Swaps in a minibinder against Peptococcus thioredoxin 1

The binder covered a patch of thioredoxin 1 from Peptococcus made largely of loops, bordered by strands and helices. The surface mixed nonpolar side chains with exposed backbone and several charged residues. All structures were computed, as was every verdict on whether a change helped, hurt or spared binding; nothing was measured.

Target sequence: MMNISEMDQALFDERIQNNKETCIIVFTKESCNVCRKLEPIVDKLAAEYTAENKPVQFYHMDVLQPDARKIFKSWKLVGVPQTVFIREGEYVDALPGALNEAILRKEIDALINPKESFVDRLKGLFK

Starting binder, 82 residues: EEERLSEDEIRIAKEDLRSYYRGDGDEYDVEFLLDEDDEFFPYILVVYRRRRRDDDEEEELFAIQAESAEELLEAFRAFLRR

Predicted complex (target, then binder):
């Protein structure tokens, strides 16, 4: 992914735990056919949100790396890919699987602006 | 013995999916697949939407790979709850 930074344990500790970032962490693995469907979508959104100076960062973790797998299991995630939402250093939620762009955009907007986006998020999930 | 979804579990998943999207006029289905080449996440689930009376075009709404059939069902149920 061209517009998304790789995150190891050290970067996770710095950006999430110490700096309390608001961000997206995408968990995938190499040779994952379903992951290949999600990756271009998230990469496009990362480029777009960065260009618009939105207050959100995008990271990737390889679920087969030991540190990433430990974090993955600590959040009780099952299956790949996963899109994890962190607000001010705190785990908020995760969207499992390869989803369409509209759903991802709605959830990222909810992360940035929780009051309005919470209502929209509920309506989107029940469609 | 391999972990496999039963015919009843597959039927229930299809019924849950249809019930969740009831009233929007489109047809929804789910497939359960096995990727024998994926050593770690061989169990695949794909959710489709087909436009009724429009054309035969399918749209993948959701797909995920899991380590087991049970984890696949957990991911599916999480998808529906969102």
């Amino acid at each position: 992914m061209m517009n998304i930074s790789e995150m190891d344990q050290a970067l996770f500790d710095e950006r999430i735990q110490n700096n309390k970032e608001t961000c997206i962490i995408v968990f995938t693995k190499e040779s994952c056919n379903v992951c290949r469907k999600l990756e271009p979508i998230v990469d496009k959104l990362a480029a777009e949100y960065t260009a618009e100076n939105k207050p959100v960062q995008f990271y990737h973790m390889d679920v087969l790396q030991p540190d990433a797998r430990k974090i993955f299991k600590s959040w009780k995630l099952v299956g790949v890919p996963q899109t994890v939402f962190i607000r001010e250093g705190e785990y908020v939620d995760a969207l499992p699987g390869a989803l369409n762009e509209a759903i991802l955009r709605k959830e990222i907007d909810a992360l940035i602006n929780p009051k309005e986006s919470f209502v929209d998020r509920l309506k989107g999930l029940f469609k | 013995e391999e972990e496999r979804l039963s015919e009843d579990e597959i039927r229930i998943a299809k019924e849950d999916l249809r019930s969740y999207y009831r009233g929007d006029g489109d047809e929804y289905d789910v497939e359960f697949l096995l990727d024998e080449d994926d050593e770690f996440f061989p169990y695949i689930l794909v959710v489709y939407r087909r436009r009724r009376r429009d054309d035969d075009e399918e749209e993948e709404l959701f797909a995920i790979q899991a380590e087991s059939a049970e984890e696949l069902l957990e991911a599916f149920r999480a998808f529906l709850r969102r």

Each mutant was built on the best design so far, called the reference, and compared with it. Swapped residues always belonged to the binder.

Mutant 1. Ala63 to Asp and Glu67 to Arg. Ala63 had rested on the target's Val34 and made a backbone hydrogen bond with its Ala98, while Glu67 had formed a salt bridge with its Arg69. Predicted binding was far down against the reference. No reliable bound arrangement emerged. A charge beside valine and an arginine facing arginine were both plausible causes.

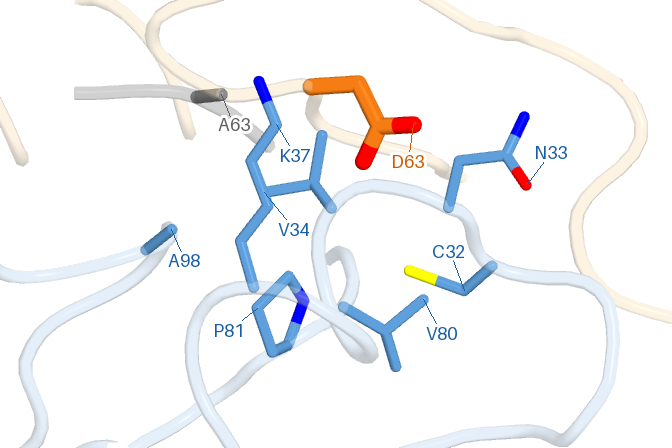
Ala63 to Asp near the target's Val34 and Ala98, with the old side chain gray, the new one orange and target residues blue. These views use one predicted model apiece and draw its polar contacts as dashes; a bond that most other predictions lack is treated as absent in the text.

Mutant 2. Asp38 to Ala and Gln65 to His. Loop residue Asp38 had paired with the target's Lys29. Gln65, on the third strand, had touched the target's Cys32 and Val34 and hydrogen-bonded to its backbone at Asn33, Val34 and Val80. With these swaps, computed affinity fell sharply. Ala38 hardly reached Lys29. His65 bonded to that lysine and kept the Val80 link, but lost the bonds to Asn33 and Val34, and the binder's Ala63 lost its bond to Ala98. The missing salt bridge and a disturbed strand probably both mattered.

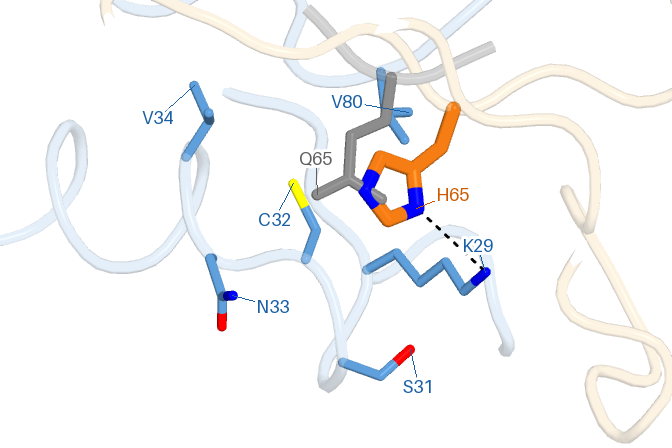
Gln65 to His, with the target's Lys29, Cys32, Asn33, Val34 and Val80.

Mutant 3. Glu60 to Phe and Glu71 to Asp. Glu60, on the third strand, had made a salt bridge with the target's Lys37, and Glu71, on the second helix, had touched its Val78. The prediction read as a gain in affinity. Phe60 lay against the target's Lys37 and Ala98, and Asp71 stayed on Val78. A ring covering the lysine's hydrocarbon stem may have been worth more than an exposed ion pair, though neither swap was tested alone. This became the reference.

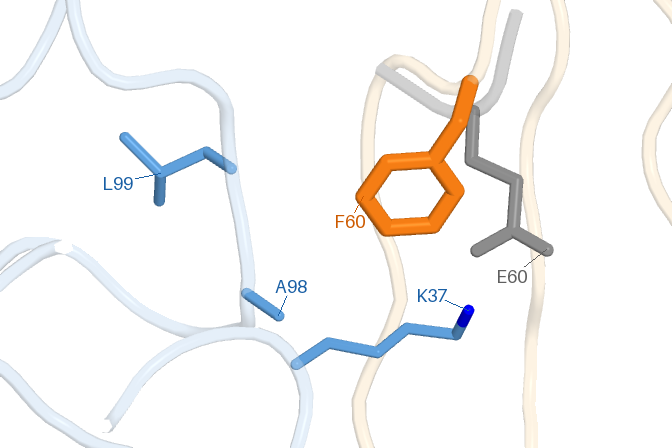
Glu60 to Phe, with the target's Lys37, Ala98 and Leu99.

Mutant 4. Gln65 to Ile and Arg82 to His. Gln65 had bonded to the target's backbone beside Cys32, and the terminal Arg82 had paired with its Asp93. Against the reference, the mutant ranked about equally for predicted binding. Ile65 kept the Val80 backbone bond and nestled among the target's Lys29, Cys32, Val34 and Val80. His82 touched the target's Leu95 and bonded to its Glu107. Added packing may have offset the lost polar contacts. Neither swap was retained.

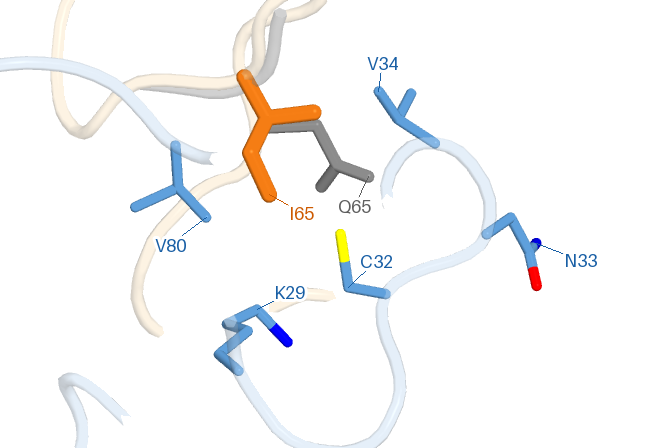
Gln65 to Ile, with the target's Lys29, Cys32, Val34 and Val80.

Mutant 5. Ala75 to Asn and Ala78 to Lys, both on the second helix. Ala75 had only grazed the target's Val78 and Pro96, and Ala78 had no lasting contact. Once these were made, the modelled interaction was strengthened. Asn75 hydrogen-bonded to the target's Gln82 and the backbone of its Val78. Lys78 formed a salt bridge with the target's Asp93 and bonded to its Ala94 backbone, and both new residues touched Pro96. The longer side chains apparently reached partners that alanine could not, outweighing the loss of salt bridges at the binder's Glu67. Both were carried forward.

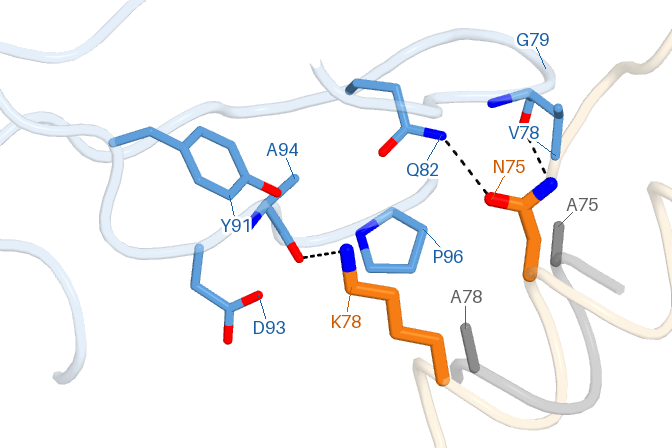
Ala75 to Asn and Ala78 to Lys, with the target's Val78, Gln82, Asp93, Ala94 and Pro96.

Mutant 6. Gln65 to Ser and Asp71 to Trp. Gln65 had bonded to the target's backbone at Asn33, Val34 and Val80, and Asp71 had touched its Val78. Computed binding dropped far below the reference. The complex could not be modelled with confidence. Serine may have been too short to fill its site, or tryptophan too bulky beside Val78.

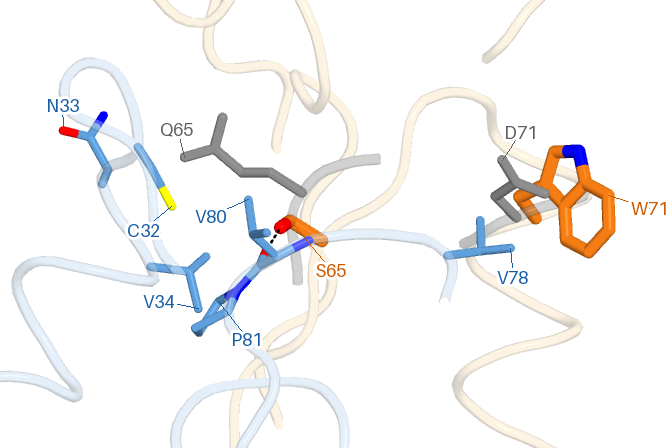
Gln65 to Ser and Asp71 to Trp, with the target's Asn33, Val34, Val78 and Val80.

Mutant 7. Asp38 to Val and Phe41 to His. Asp38 had paired with the target's Lys29, and Phe41, in the same loop, had sat among its Lys29, Val63, Gly79 and Val80. With the pair introduced, predicted affinity fell steeply. No dependable placement was found. Removing the charge and putting a polar ring into a mostly nonpolar site could each have loosened the loop's hold.

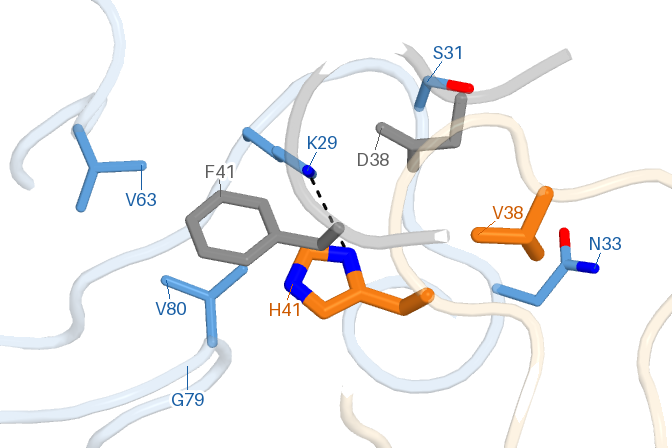
Phe41 to His and Asp38 to Val, with the target's Lys29, Val63, Gly79 and Val80.

Mutant 8. Phe62 to Trp and Arg82 to His. Phe62, on the third strand, had lain on the target's Gly97, while Arg82 by now touched its Leu95 and paired with its Glu107. The calculation suggested a gain in affinity. Trp62 covered the target's Pro96 and Gly97 and hydrogen-bonded to the Pro96 backbone. His82 bonded to the target's Asp93 and stayed on Leu95. An indole offers both a broad face and a hydrogen-bond donor, which seemed to suit this stretch, but the credit could not be divided. Both swaps entered the reference.

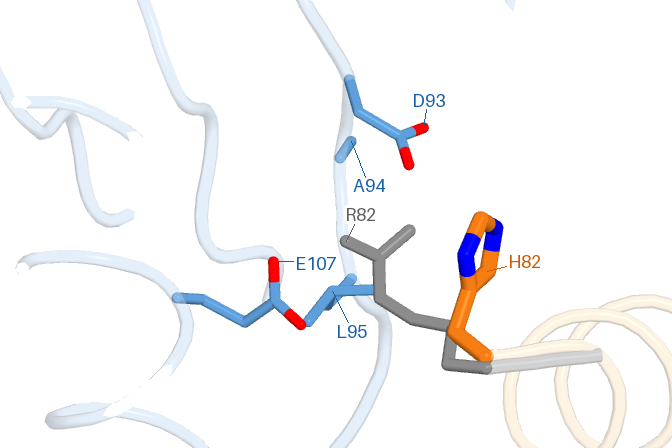
Arg82 to His, with the target's Asp93, Leu95 and Glu107.

Mutant 9. Asp35 to Asn and Asp54 to Asn. Neither loop residue had touched the target consistently. The mutant ranked level with the reference for computed binding. The asparagines also stayed clear of the target, which probably explained why removing two charges mattered so little. The reference was unchanged.

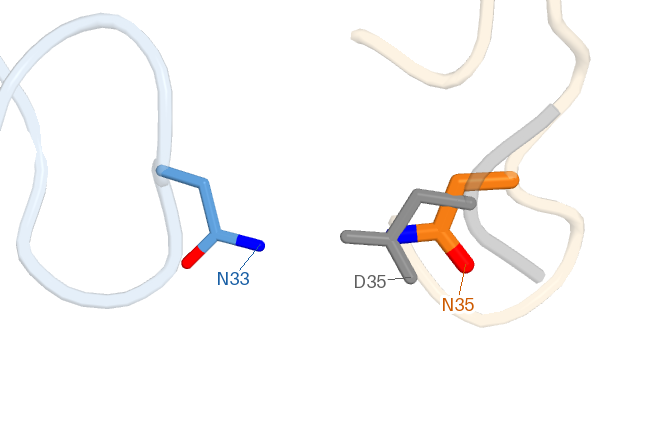
Asp35 to Asn, with the target's Asn33.

Mutant 10. Phe60 to Trp and Phe79 to Val. Phe60 had covered the target's Lys37 and Ala98, and Phe79, on the second helix, had leaned on its Leu99 and Ile103. After these swaps, the predicted interaction was badly undermined. Trp60 kept the same partners, but Val79 only brushed the target's Pro96 and Leu99, and the binder's Ile64 left the target's Val80. Lost nonpolar bulk at position 79 was the likelier cause, though the larger ring at 60 could not be cleared.

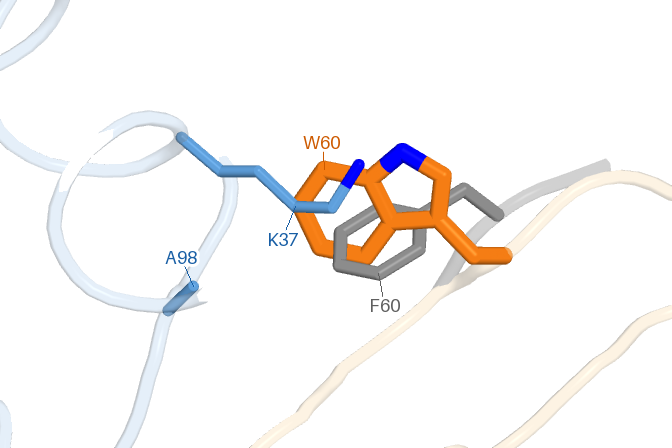
Phe60 to Trp, with the target's Lys37 and Ala98.

Mutant 11. Phe41 to Tyr and Ala63 to Leu. Phe41 had occupied the site around the target's Val63 and Val80, and Ala63 had met its Val34 and Ala98. Modelled binding was well down on the reference. Tyr41 kept all four partners, and Leu63 added the target's Lys37. However, the binder's Phe60 lost Ala98, and its Gln65 lost Cys32 and the Asn33 bond. Leucine may have crowded its neighbours, and burying a tyrosine hydroxyl may also have been costly.

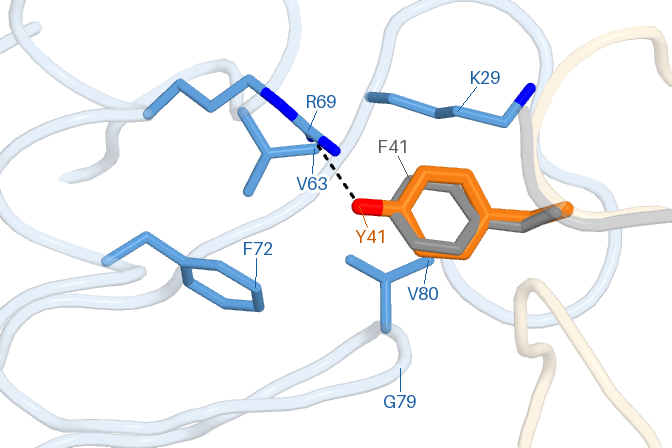
Phe41 to Tyr, with the target's Lys29, Val63, Gly79 and Val80.

Mutant 12. Phe41 to Thr and Asn75 to His. Phe41 had spanned the target's Lys29, Val63, Gly79 and Val80. Asn75 had touched its Val78 and Pro96 and bonded to its Gln82 and Val78 backbone. With both in place, expected affinity fell heavily. Thr41 reached only Lys29, to which it hydrogen-bonded, and His75 lost the Gln82 bond. The binder's Ile64 again left Val80. The new bond presumably could not repay a vacated nonpolar site and the lost link to Gln82.

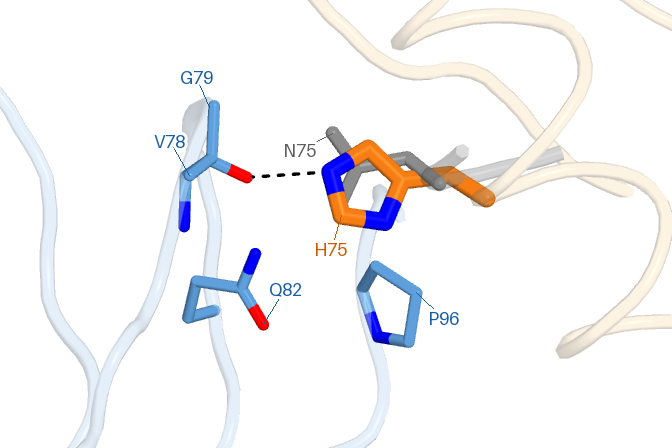
Asn75 to His, with the target's Val78, Gln82 and Pro96.

Mutant 13. Asp38 to Leu and Trp62 to Leu. Asp38 had paired with the target's Lys29, and Trp62 had covered its Pro96 and Gly97 while bonding to the backbone. The prediction pointed to a large loss in affinity. No trustworthy complex was obtained. Leucine offered neither the charge nor the flat, hydrogen-bonding ring, and either absence could have been responsible.

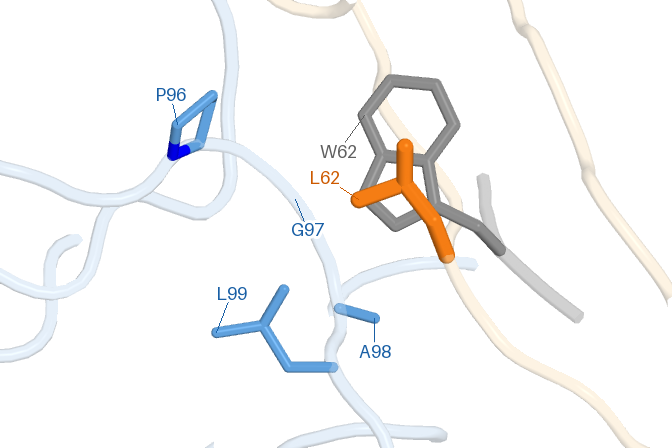
Trp62 to Leu, with the target's Pro96, Gly97, Ala98 and Leu99.

Mutant 14. Asp71 to Ile and Asn75 to His. Both old residues had touched the target's Val78, and Asn75 had also bonded to its Gln82. Set against the reference, this mutant ranked far lower for predicted binding. Ile71 scarcely met Val78, despite being nonpolar. As in mutant 12, His75 lacked the Gln82 bond and the binder's Ile64 left the target's Val80. The repeat suggested that histidine fitted poorly here, though it was never tried alone.

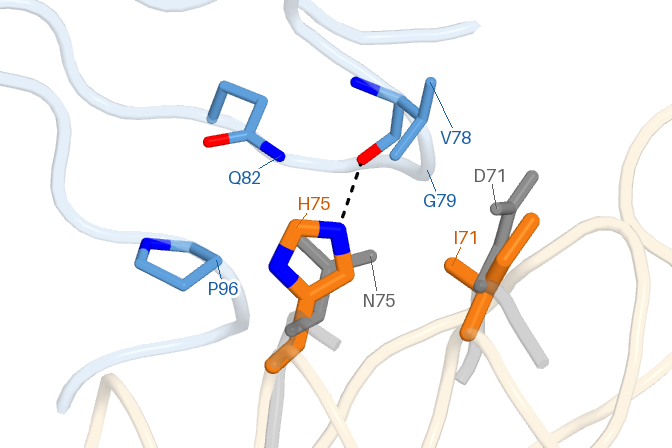
Asn75 to His and Asp71 to Ile, with the target's Val78, Gly79, Gln82 and Pro96.

Mutant 15. Leu61 to Met and Gln65 to Ser. Leu61 had made only glancing contact with the target's Ala98, whereas Gln65 had engaged its Cys32, Asn33, Val34 and Val80. Once these were made, the computed interaction was severely weakened. Met61 gained a backbone bond with the target's Asn100, but Ser65 held only a bond to Val80, and the binder's Trp62 lost Pro96 and Gly97. The strand had probably shifted. Serine supplied neither glutamine's reach nor isoleucine's packing.

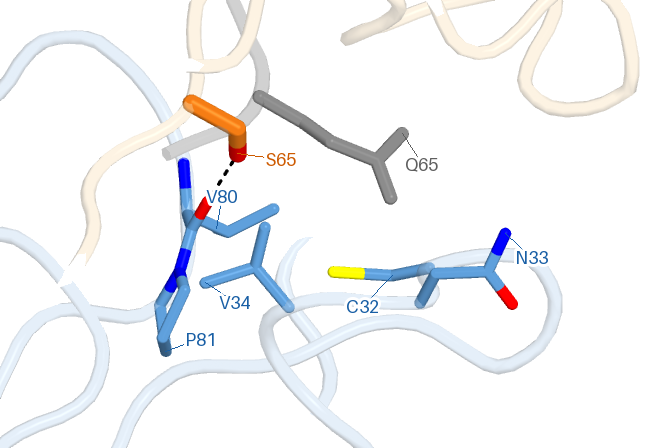
Gln65 to Ser, with the target's Cys32, Asn33, Val34 and Val80.

Mutant 16. Ile44 to Val and Trp62 to His. Ile44, on the second strand, had just skimmed the target's Val34, and Trp62 had lain over its Pro96 and Gly97. Predicted binding was far below the reference. Val44 remained marginal. His62 bonded to the target's backbone at Pro96 and Ala98 but shifted its packing from Pro96 toward Leu99. The binder's Ile64 lost Val80 and Pro96, and its Gln65 lost Cys32. An extra hydrogen bond apparently could not replace that packing, although the smaller Val44 may have contributed.

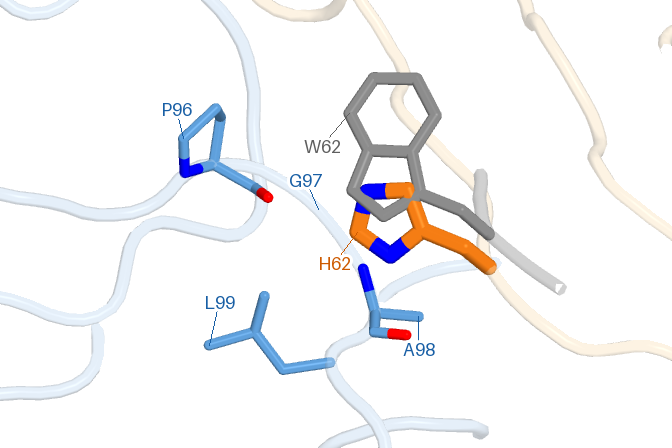
Trp62 to His, with the target's Pro96, Gly97, Ala98 and Leu99.

The best design overall was mutant 8, predicted to bind far better than the start and modelled with a confident interface. It carried Glu60 to Phe, Phe62 to Trp, Glu71 to Asp, Ala75 to Asn, Ala78 to Lys and Arg82 to His.

Final binder: EEERLSEDEIRIAKEDLRSYYRGDGDEYDVEFLLDEDDEFFPYILVVYRRRRRDDDEEEFLWAIQAESAEDLLENFRKFLRH

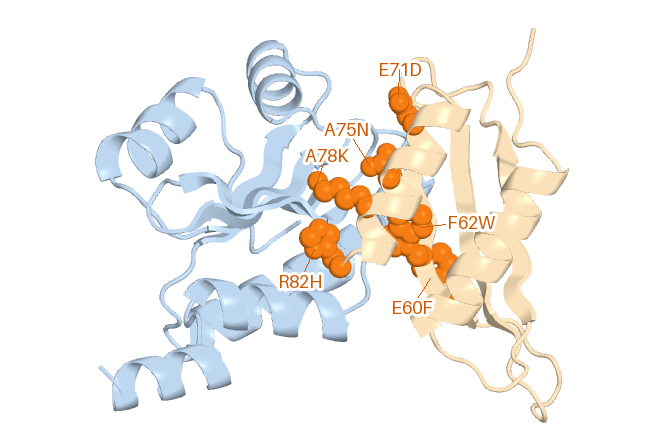
The whole final complex, with the target pale blue, the binder pale orange and side chains that differ from the start as orange spheres.

Since swaps came in pairs, the preferences of single positions remained inferences. The predictions favored a binder strand with backbone bonds to the target's Ala98 and Val80. Along it they favored phenylalanine at 60 over the target's Lys37, tryptophan at 62 over Pro96 and Gly97, a small alanine at 63 against Val34, and isoleucine at 64, never varied, on Val80. Position 65 appeared to need glutamine's hydrogen bonds or isoleucine's packing.

In the binder's loop, the predictions favored aspartate at 38 for the target's Lys29 and phenylalanine at 41 beside its Val63 and Val80. On the helix and tail, they favored aspartate at 71 by the target's Val78, asparagine at 75 for its Gln82, lysine at 78 toward its Ala94 backbone, phenylalanine at 79 on its Leu99 and Ile103, and histidine at 82 by its Asp93.

The changes to avoid, by the same predictions, were removing the charge at 38, replacing the ring at 41, shrinking 62 or 79, adding bulk or charge at 63, and placing serine or histidine at 65, histidine at 75 or a large nonpolar residue at 71.